# Redesigning a nanobody against a Bradyrhizobium cold-shock protein

The target was a cold-shock protein from Bradyrhizobium, a member of a family known for binding single-stranded nucleic acids. The site was a face of its β-sheet, where aromatic side chains lie among lysines and acidic loop residues.

Target sequence: MATGIVKWFNATKGFGFIQPDDGGQDVFVHISAVERASLSGLAEGQKVSYEVQVDQKRGKSSAENLRV

Starting nanobody: QVQLVETGGGLVQAGGSLRLSCAASGRTLSDFIMAWFRQAPGTEREFVALILDDGDAYYADSVKGRFVISRDNDKNMAYLQMNSLKSEDTAIYYCGAISYDNEYGVLNYRDYDYWGQGTQVTVSS

Co-folded model of the target and the binder:
């Protein structure tokens, strides 16, 4: 489990980025993960906890299991 | 296929401004997220800014508040307005295009579908 701050989120296009608290590269988050967490959205500056999961089809990491 | 050509680079004094242009041909830019990356000698190509087809933009922390990315889909152009330039902004600037199918990769230069040849920006102190 990791924690970070929402850096940018575009609800119309359905994705954004989380800045990890421990530094490192910003983490991609898709709106489907927001919806699976029963959240109404993400706002810039919002503190979140999440798990990084690798998308096997694309080979990319994204945030899942979001909690605010 | 898409061909991208950057223009507008050059030599500028610190504190000055430059506007980079990226002309696309082959396909309409409305199909893509457009971005600017830059590469200084001895470094990897690094993210600068991206812009969605609706005009929403995301910036690297190092340029936020100084650079403005824009696009003109009718002219098939993307732009980077660079203000308050610093010597550390010296780099080759690359225009890139990435499909919305591959949006997970928008911050990673290795995932972009198309690149221009780059244009040199040199900021003297």
């Amino acid at each position: 489990m990791a924690t970070g701050i929402v850096k940018w989120f575009n609800a119309t296009k359905g994705f954004g980025f989380i800045q990890p608290d421990d530094g490192g590269q910003d983490v991609f988050v898709h709106i489907s993960a927001v919806e699976r967490a029963s959240l109404s959205g993400l706002a810039e500056g919002q503190k979140v906890s999440y798990e990084v999961q690798v998308d096997q089809k694309r080979g990319k990491s994204s945030a899942e299991n979001l909690r605010v | 296929q898409v061909q991208l050509v950057e223009t507008g680079g050059g030599l500028v004094q610190a504190g000055g401004s430059l506007r980079l242009s990226c002309a696309a041909s082959g396909r309409t830019l409305s199909d893509f997220i457009m971005a600017w990356f830059r590469q200084a000698p001895g470094t990897e190509r690094e993210f600068v800014a991206l812009i969605l087809d609706d005009g929403d933009a995301y910036y690297a922390d190092s340029v936020k508040g100084r650079f403005v990315i824009s696009r003109d889909n009718d002219k098939n152009m993307a732009y980077l307005q660079m203000n308050s330039l610093k010597s550390e902004d010296t780099a080759i600037y690359y225009c890139g295009a990435i499909s919305y199918d591959n949006e997970y990769g928008v911050l990673n230069y290795r995932d972009y579908d198309y690149w221009g040849q780059g244009t040199q920006v040199t900021v003297s102190s």

All structures and outcomes here are computed predictions, untested by experiment. Numbering runs sequentially along each chain rather than following an antibody scheme. Each design made replacements in the template, the best binder so far, and was compared with it.

## D53N and D101Q

Binder D53, in CDR2, formed a salt bridge with target K13, while D101 in CDR3 had no steady contact. On a quick pass, the pair seemed neutral for predicted binding, and the template stayed.

N53 hydrogen-bonded to K13 and Q101 made no lasting contact, suggesting that a neutral partner could also serve this lysine.

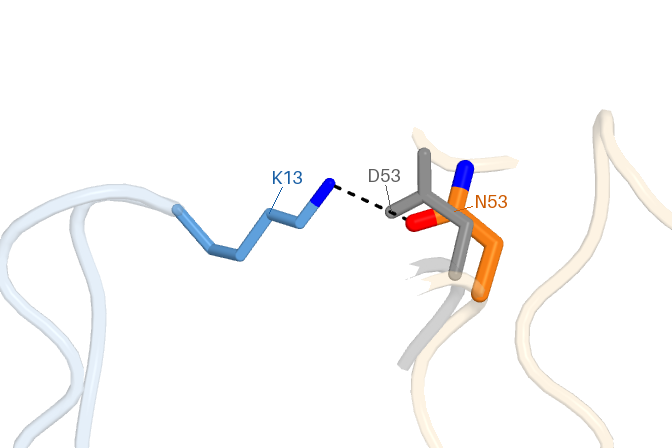
D53N beside target K13, with the old side chain gray, the new one orange and target residues blue, as in all close-ups. Here and below, any dashes link polar atoms that lie close in one sampled model; the text counts only contacts that most of the models share.

## D56P and Y58V

In CDR2, D56 touched target W8 and hydrogen-bonded to N10. Y58 lay against target K7, W8 and F17 and hydrogen-bonded to D26. In this variant, the binder's predicted hold was weaker.

No reliable pose emerged. Both replacements removed hydrogen-bonding groups, so either could have been responsible.

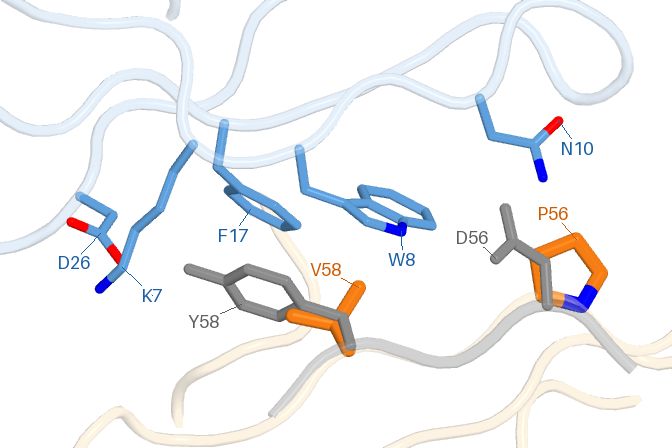
D56P and Y58V overlaid on the template's pose, near target W8, N10 and D26.

## D111W

D111, in CDR3, formed a salt bridge with target K60. With tryptophan there, predicted affinity was roughly preserved, and the template stood.

W111 rested against target R58, G59 and K60, perhaps making up in surface contact for the lost charge pair.

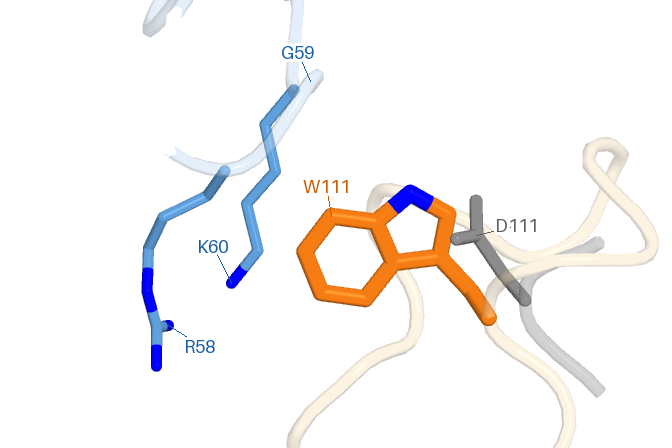
D111W with target R58, G59 and K60.

## L107H

CDR3's L107 touched only target F17. Histidine there seemed to help predicted binding, and this design became the template.

H107 lay against target W8 and F17 and hydrogen-bonded to W8 and D26. A ring with polar nitrogens probably suited this meeting of aromatic and acidic groups. CDR2 contacts shifted too: binder L50 reached W8 as L52 and D56 left it.

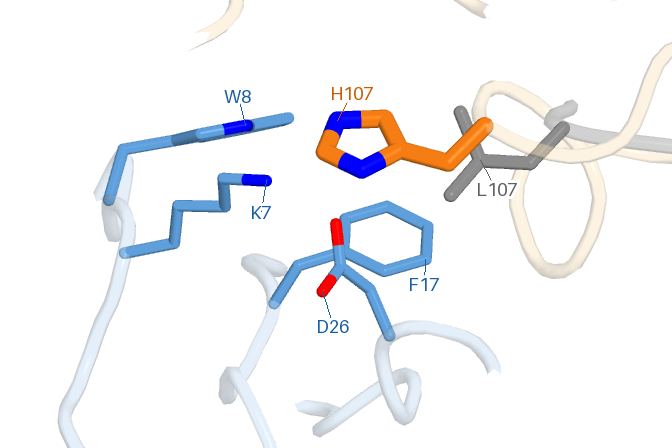
L107H among target W8, F17 and D26.

## E103Y

E103, in CDR3, leaned on target F15 and F28. In the E103Y variant, the modelled hold was far weaker.

The binder had no dependable pose. A rigid ring may not have fitted where a flexible chain had.

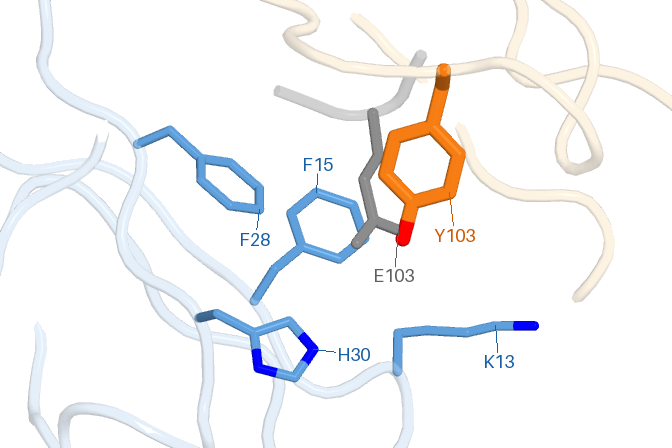
E103Y overlaid on the template's pose, near target F15 and F28.

## L52I and Y58W

CDR2's L52 now touched target K13, while Y58 met W8 and hydrogen-bonded to N10. Where both were replaced, predicted affinity fell steeply.

The pose became uncertain. Isoleucine's branching near the backbone or tryptophan's bulk might each have spoiled the fit.

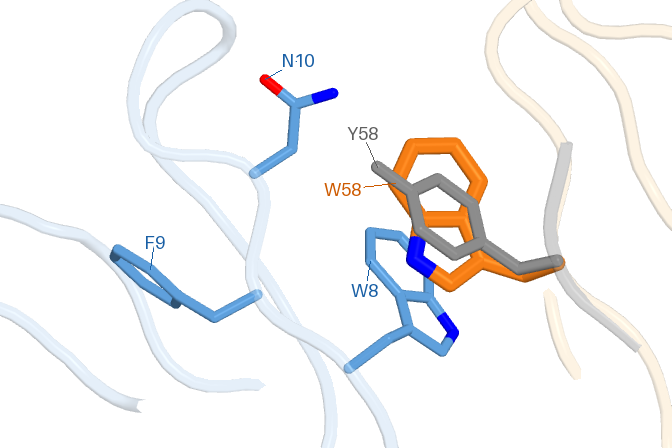
Y58W overlaid on the template's pose, near target W8 and N10.

## V106Y

V106, in CDR3, sat against target F17. Tyrosine there seemed to hurt predicted binding badly.

No convincing pose was found, plausibly because the space beside F17 was too tight for a ring.

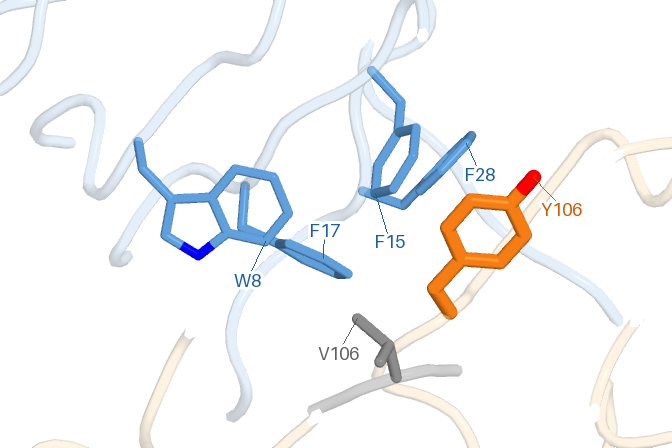
V106Y near target W8, F17 and F28.

## L52F

Binder L52 still touched only target K13. In the L52F variant, the computed hold was about the same, so leucine stayed.

F52 reached target W8 and F15 as well. Binder D54 and D56 took over the K13 salt bridge from D53, while L50 lost W8. Gains and losses may have cancelled.

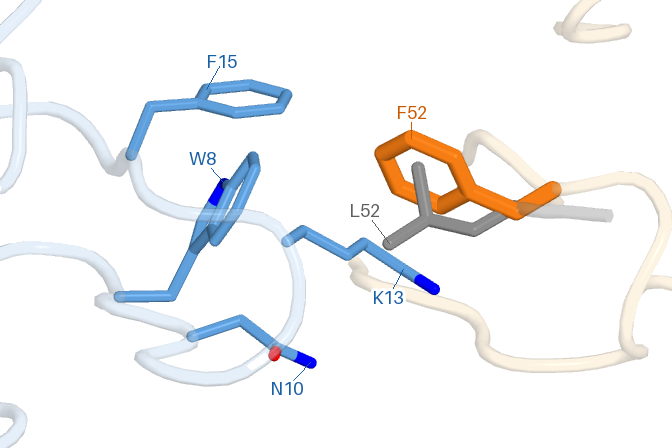
L52F with target W8, K13 and F15.

## E103R

Binder E103 lay across target F15 and F28. With arginine in its place, predicted affinity climbed, giving a new template.

R103 kept the F15 contact, and binder Y100 now touched F15 and hydrogen-bonded to the backbone of target K13. Arginine is flexible like glutamate, but its positive charge may have suited the aromatic surface better.

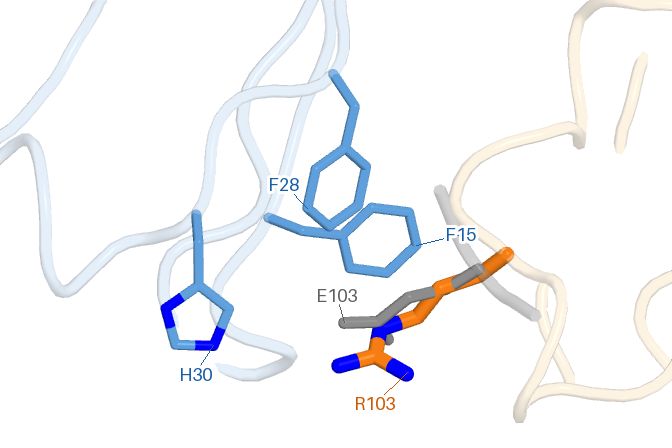
E103R with target F15, F28 and H30.

## L52G and Y58F

Binder L52 met target K13, and Y58 met W8 and N10. A quick pass on the two replacements predicted serious harm to binding.

No trustworthy pose remained. Glycine removed a whole side chain and phenylalanine removed a hydroxyl, but their effects could not be separated.

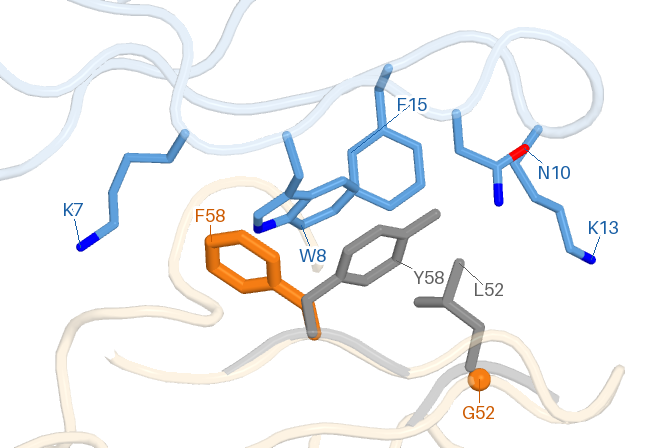
L52G and Y58F overlaid on the template's pose, near target W8, N10 and K13.

## Y104L and H107P

In CDR3, Y104 rested on target F28 and K60, and H107 engaged W8, F17 and D26. In this variant, the predicted hold was much weaker.

The pose was unreliable. Two rings and histidine's hydrogen bonds were gone, and proline may also have bent the loop.

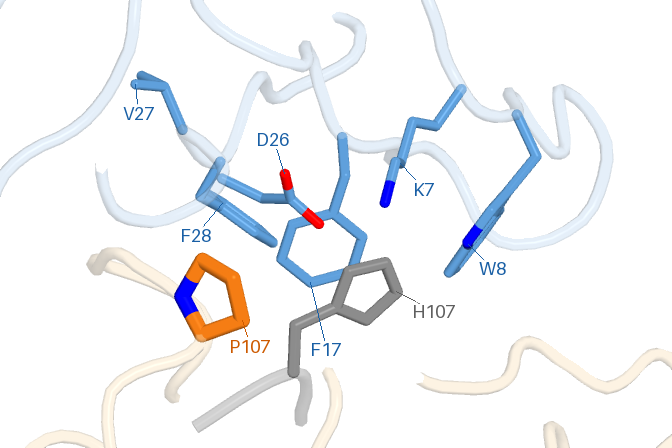
H107P near target W8, F17 and D26.

## H107E

Binder H107 hydrogen-bonded to target W8 and D26 and touched F17. Where glutamate replaced it, predicted affinity slipped.

E107 formed a salt bridge with target K7 but sat close to the negative D26. That repulsion and the missing ring probably outweighed the new pairing.

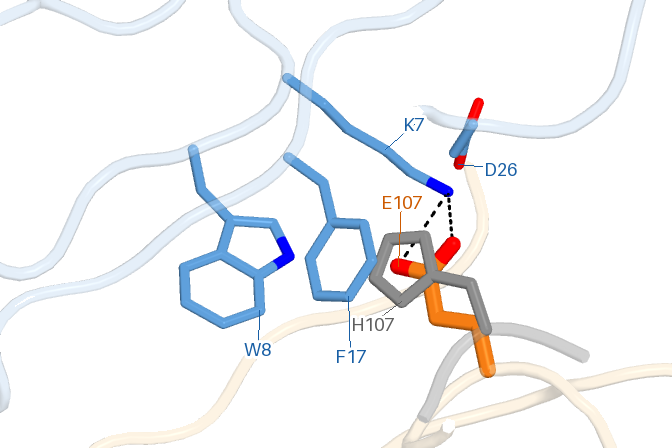
H107E with target K7, W8 and D26.

## Y104R

Binder Y104 lay against target F28 and K60. Arginine there seemed to hurt predicted binding severely.

The binder found no clear pose. Trading an aromatic ring for a positive charge beside a lysine was a likely cause.

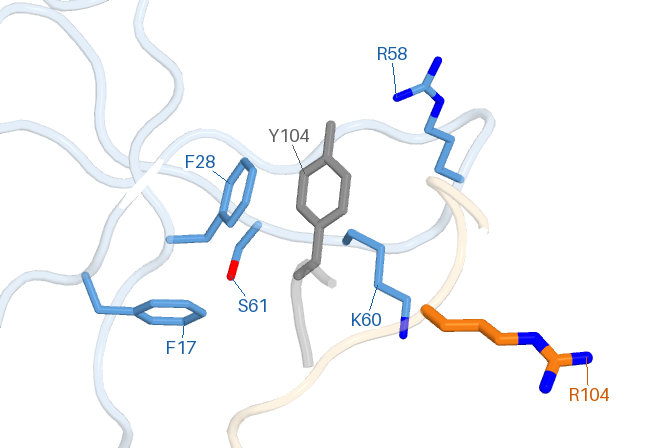
Y104R overlaid on the template's pose, near target F28, R58 and K60.

## V106A and N108D

In CDR3, V106 touched target F17, while N108 only grazed Q25. In this variant, the modelled hold was stronger, and both replacements were carried forward.

A106 still met F17, and D108 settled against Q25. Binder H107's backbone gained a hydrogen bond to Q25, and R103 gained one to target H30. The smaller alanine may have let the loop sit closer, though neither replacement was tried alone.

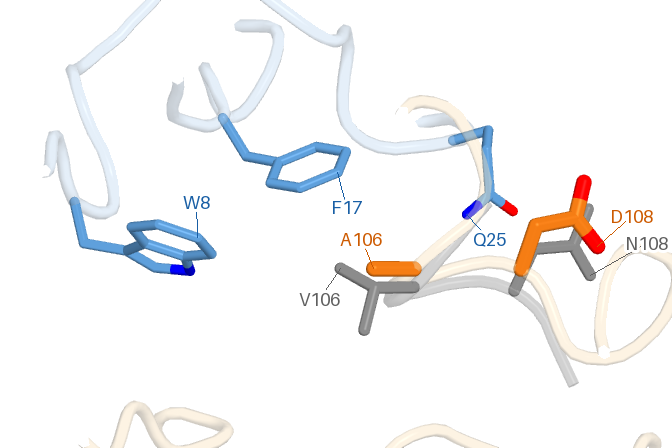
V106A and N108D with target W8, F17 and Q25.

## R103P and H107L

Binder R103 contacted target F15, F28 and H30, while H107 engaged W8, F17, Q25 and D26. With both replaced, predicted affinity dropped sharply.

P103 still touched both phenylalanines, but L107 kept only F17, and both positions lost their hydrogen bonds. This fitted the earlier preference for histidine, although proline may have shared the blame.

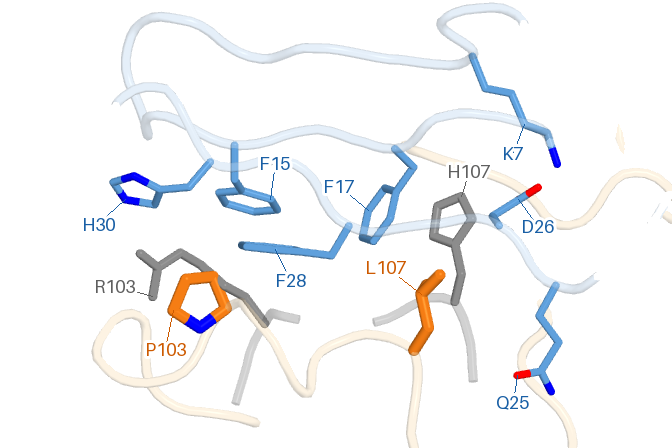
R103P and H107L with target F15, F17, D26 and F28.

## L52S

Binder L52 now nestled among target N10, K13 and F15. On a quick pass, serine seemed to damage predicted binding greatly.

The pose could not be placed with confidence. Since phenylalanine had been tolerated, the position probably needed hydrophobic bulk.

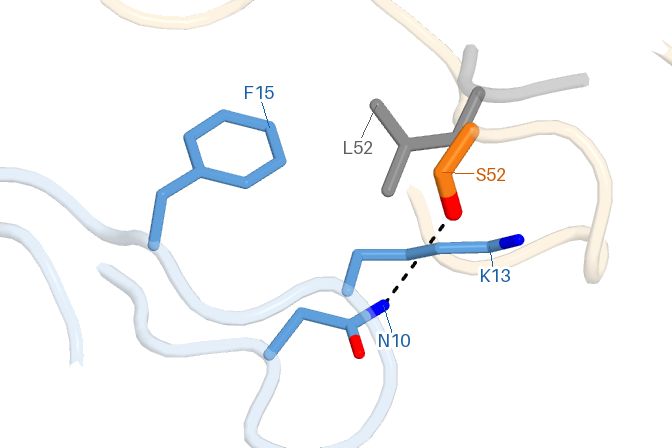
L52S near target N10, K13 and F15.

## D56S

Binder D56 hydrogen-bonded to target N10. In the D56S variant, the predicted hold was essentially unchanged, and the template remained.

S56 kept that bond, suggesting that a polar group mattered more than charge.

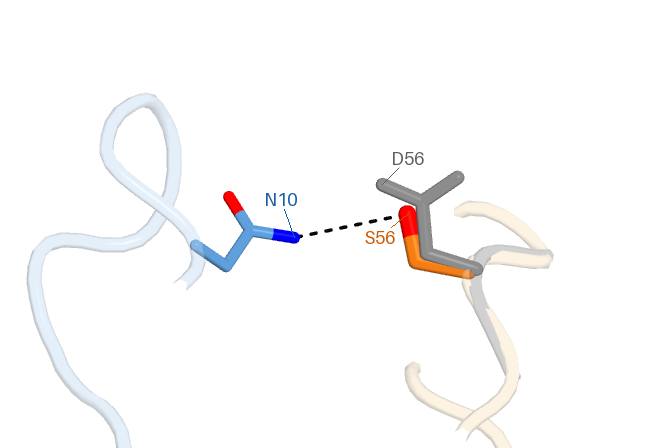
D56S with target N10.

## Y100F and Y104W

In CDR3, Y100 touched target F15 and hydrogen-bonded to the backbone of K13, while Y104 lay on F28 and K60. Where both were replaced, predicted affinity climbed, and the pair was kept.

F100 lost its hydrogen bond but rested on K13 and F15. W104 kept tyrosine's partners, and binder R103 lost its bond to target H30. Broader nonpolar contact may have helped, but the contacts did not clearly explain the gain or single out either replacement.

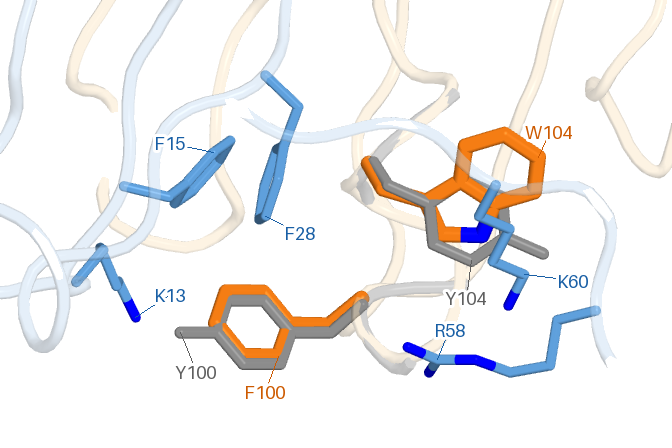
Y100F and Y104W with target K13, F15, F28 and K60.

## What this target wants

That last design was the best overall, with a confidently modelled interface and far better predicted binding than the start. It carried Y100F, E103R, Y104W, V106A, L107H and N108D, all in CDR3.

Final nanobody: QVQLVETGGGLVQAGGSLRLSCAASGRTLSDFIMAWFRQAPGTEREFVALILDDGDAYYADSVKGRFVISRDNDKNMAYLQMNSLKSEDTAIYYCGAISFDNRWGAHDYRDYDYWGQGTQVTVSS

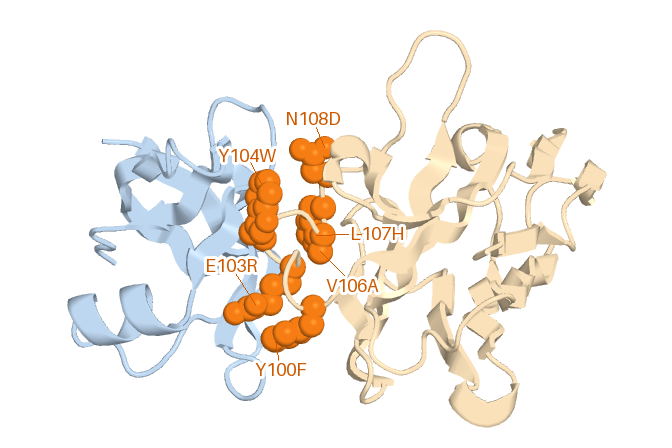
The final complex, with the target pale blue, the binder pale orange and the side chains that differ from the start as orange spheres.

The predictions favored covering the target's aromatic patch while pairing with its polar rim. In CDR3, that meant histidine at 107 to link target W8, F17 and D26, arginine at 103 over F15 and F28, and a small side chain at 106 beside F17. Aromatic rings suited 100, by target K13 and F15, and 104, by F28 and K60. Aspartate at 108, against Q25, was favored alongside alanine at 106.

In CDR2, the predictions favored leucine or phenylalanine at 52 and tolerated neutral hydrogen-bonding groups at 53 and 56. Y58 looked worth keeping, though it was never replaced alone.

They argued against tyrosine at 103 or 106, serine at 52, arginine at 104, and glutamate at 107 beside target D26. Every design that introduced proline also fared worse, always alongside a second replacement.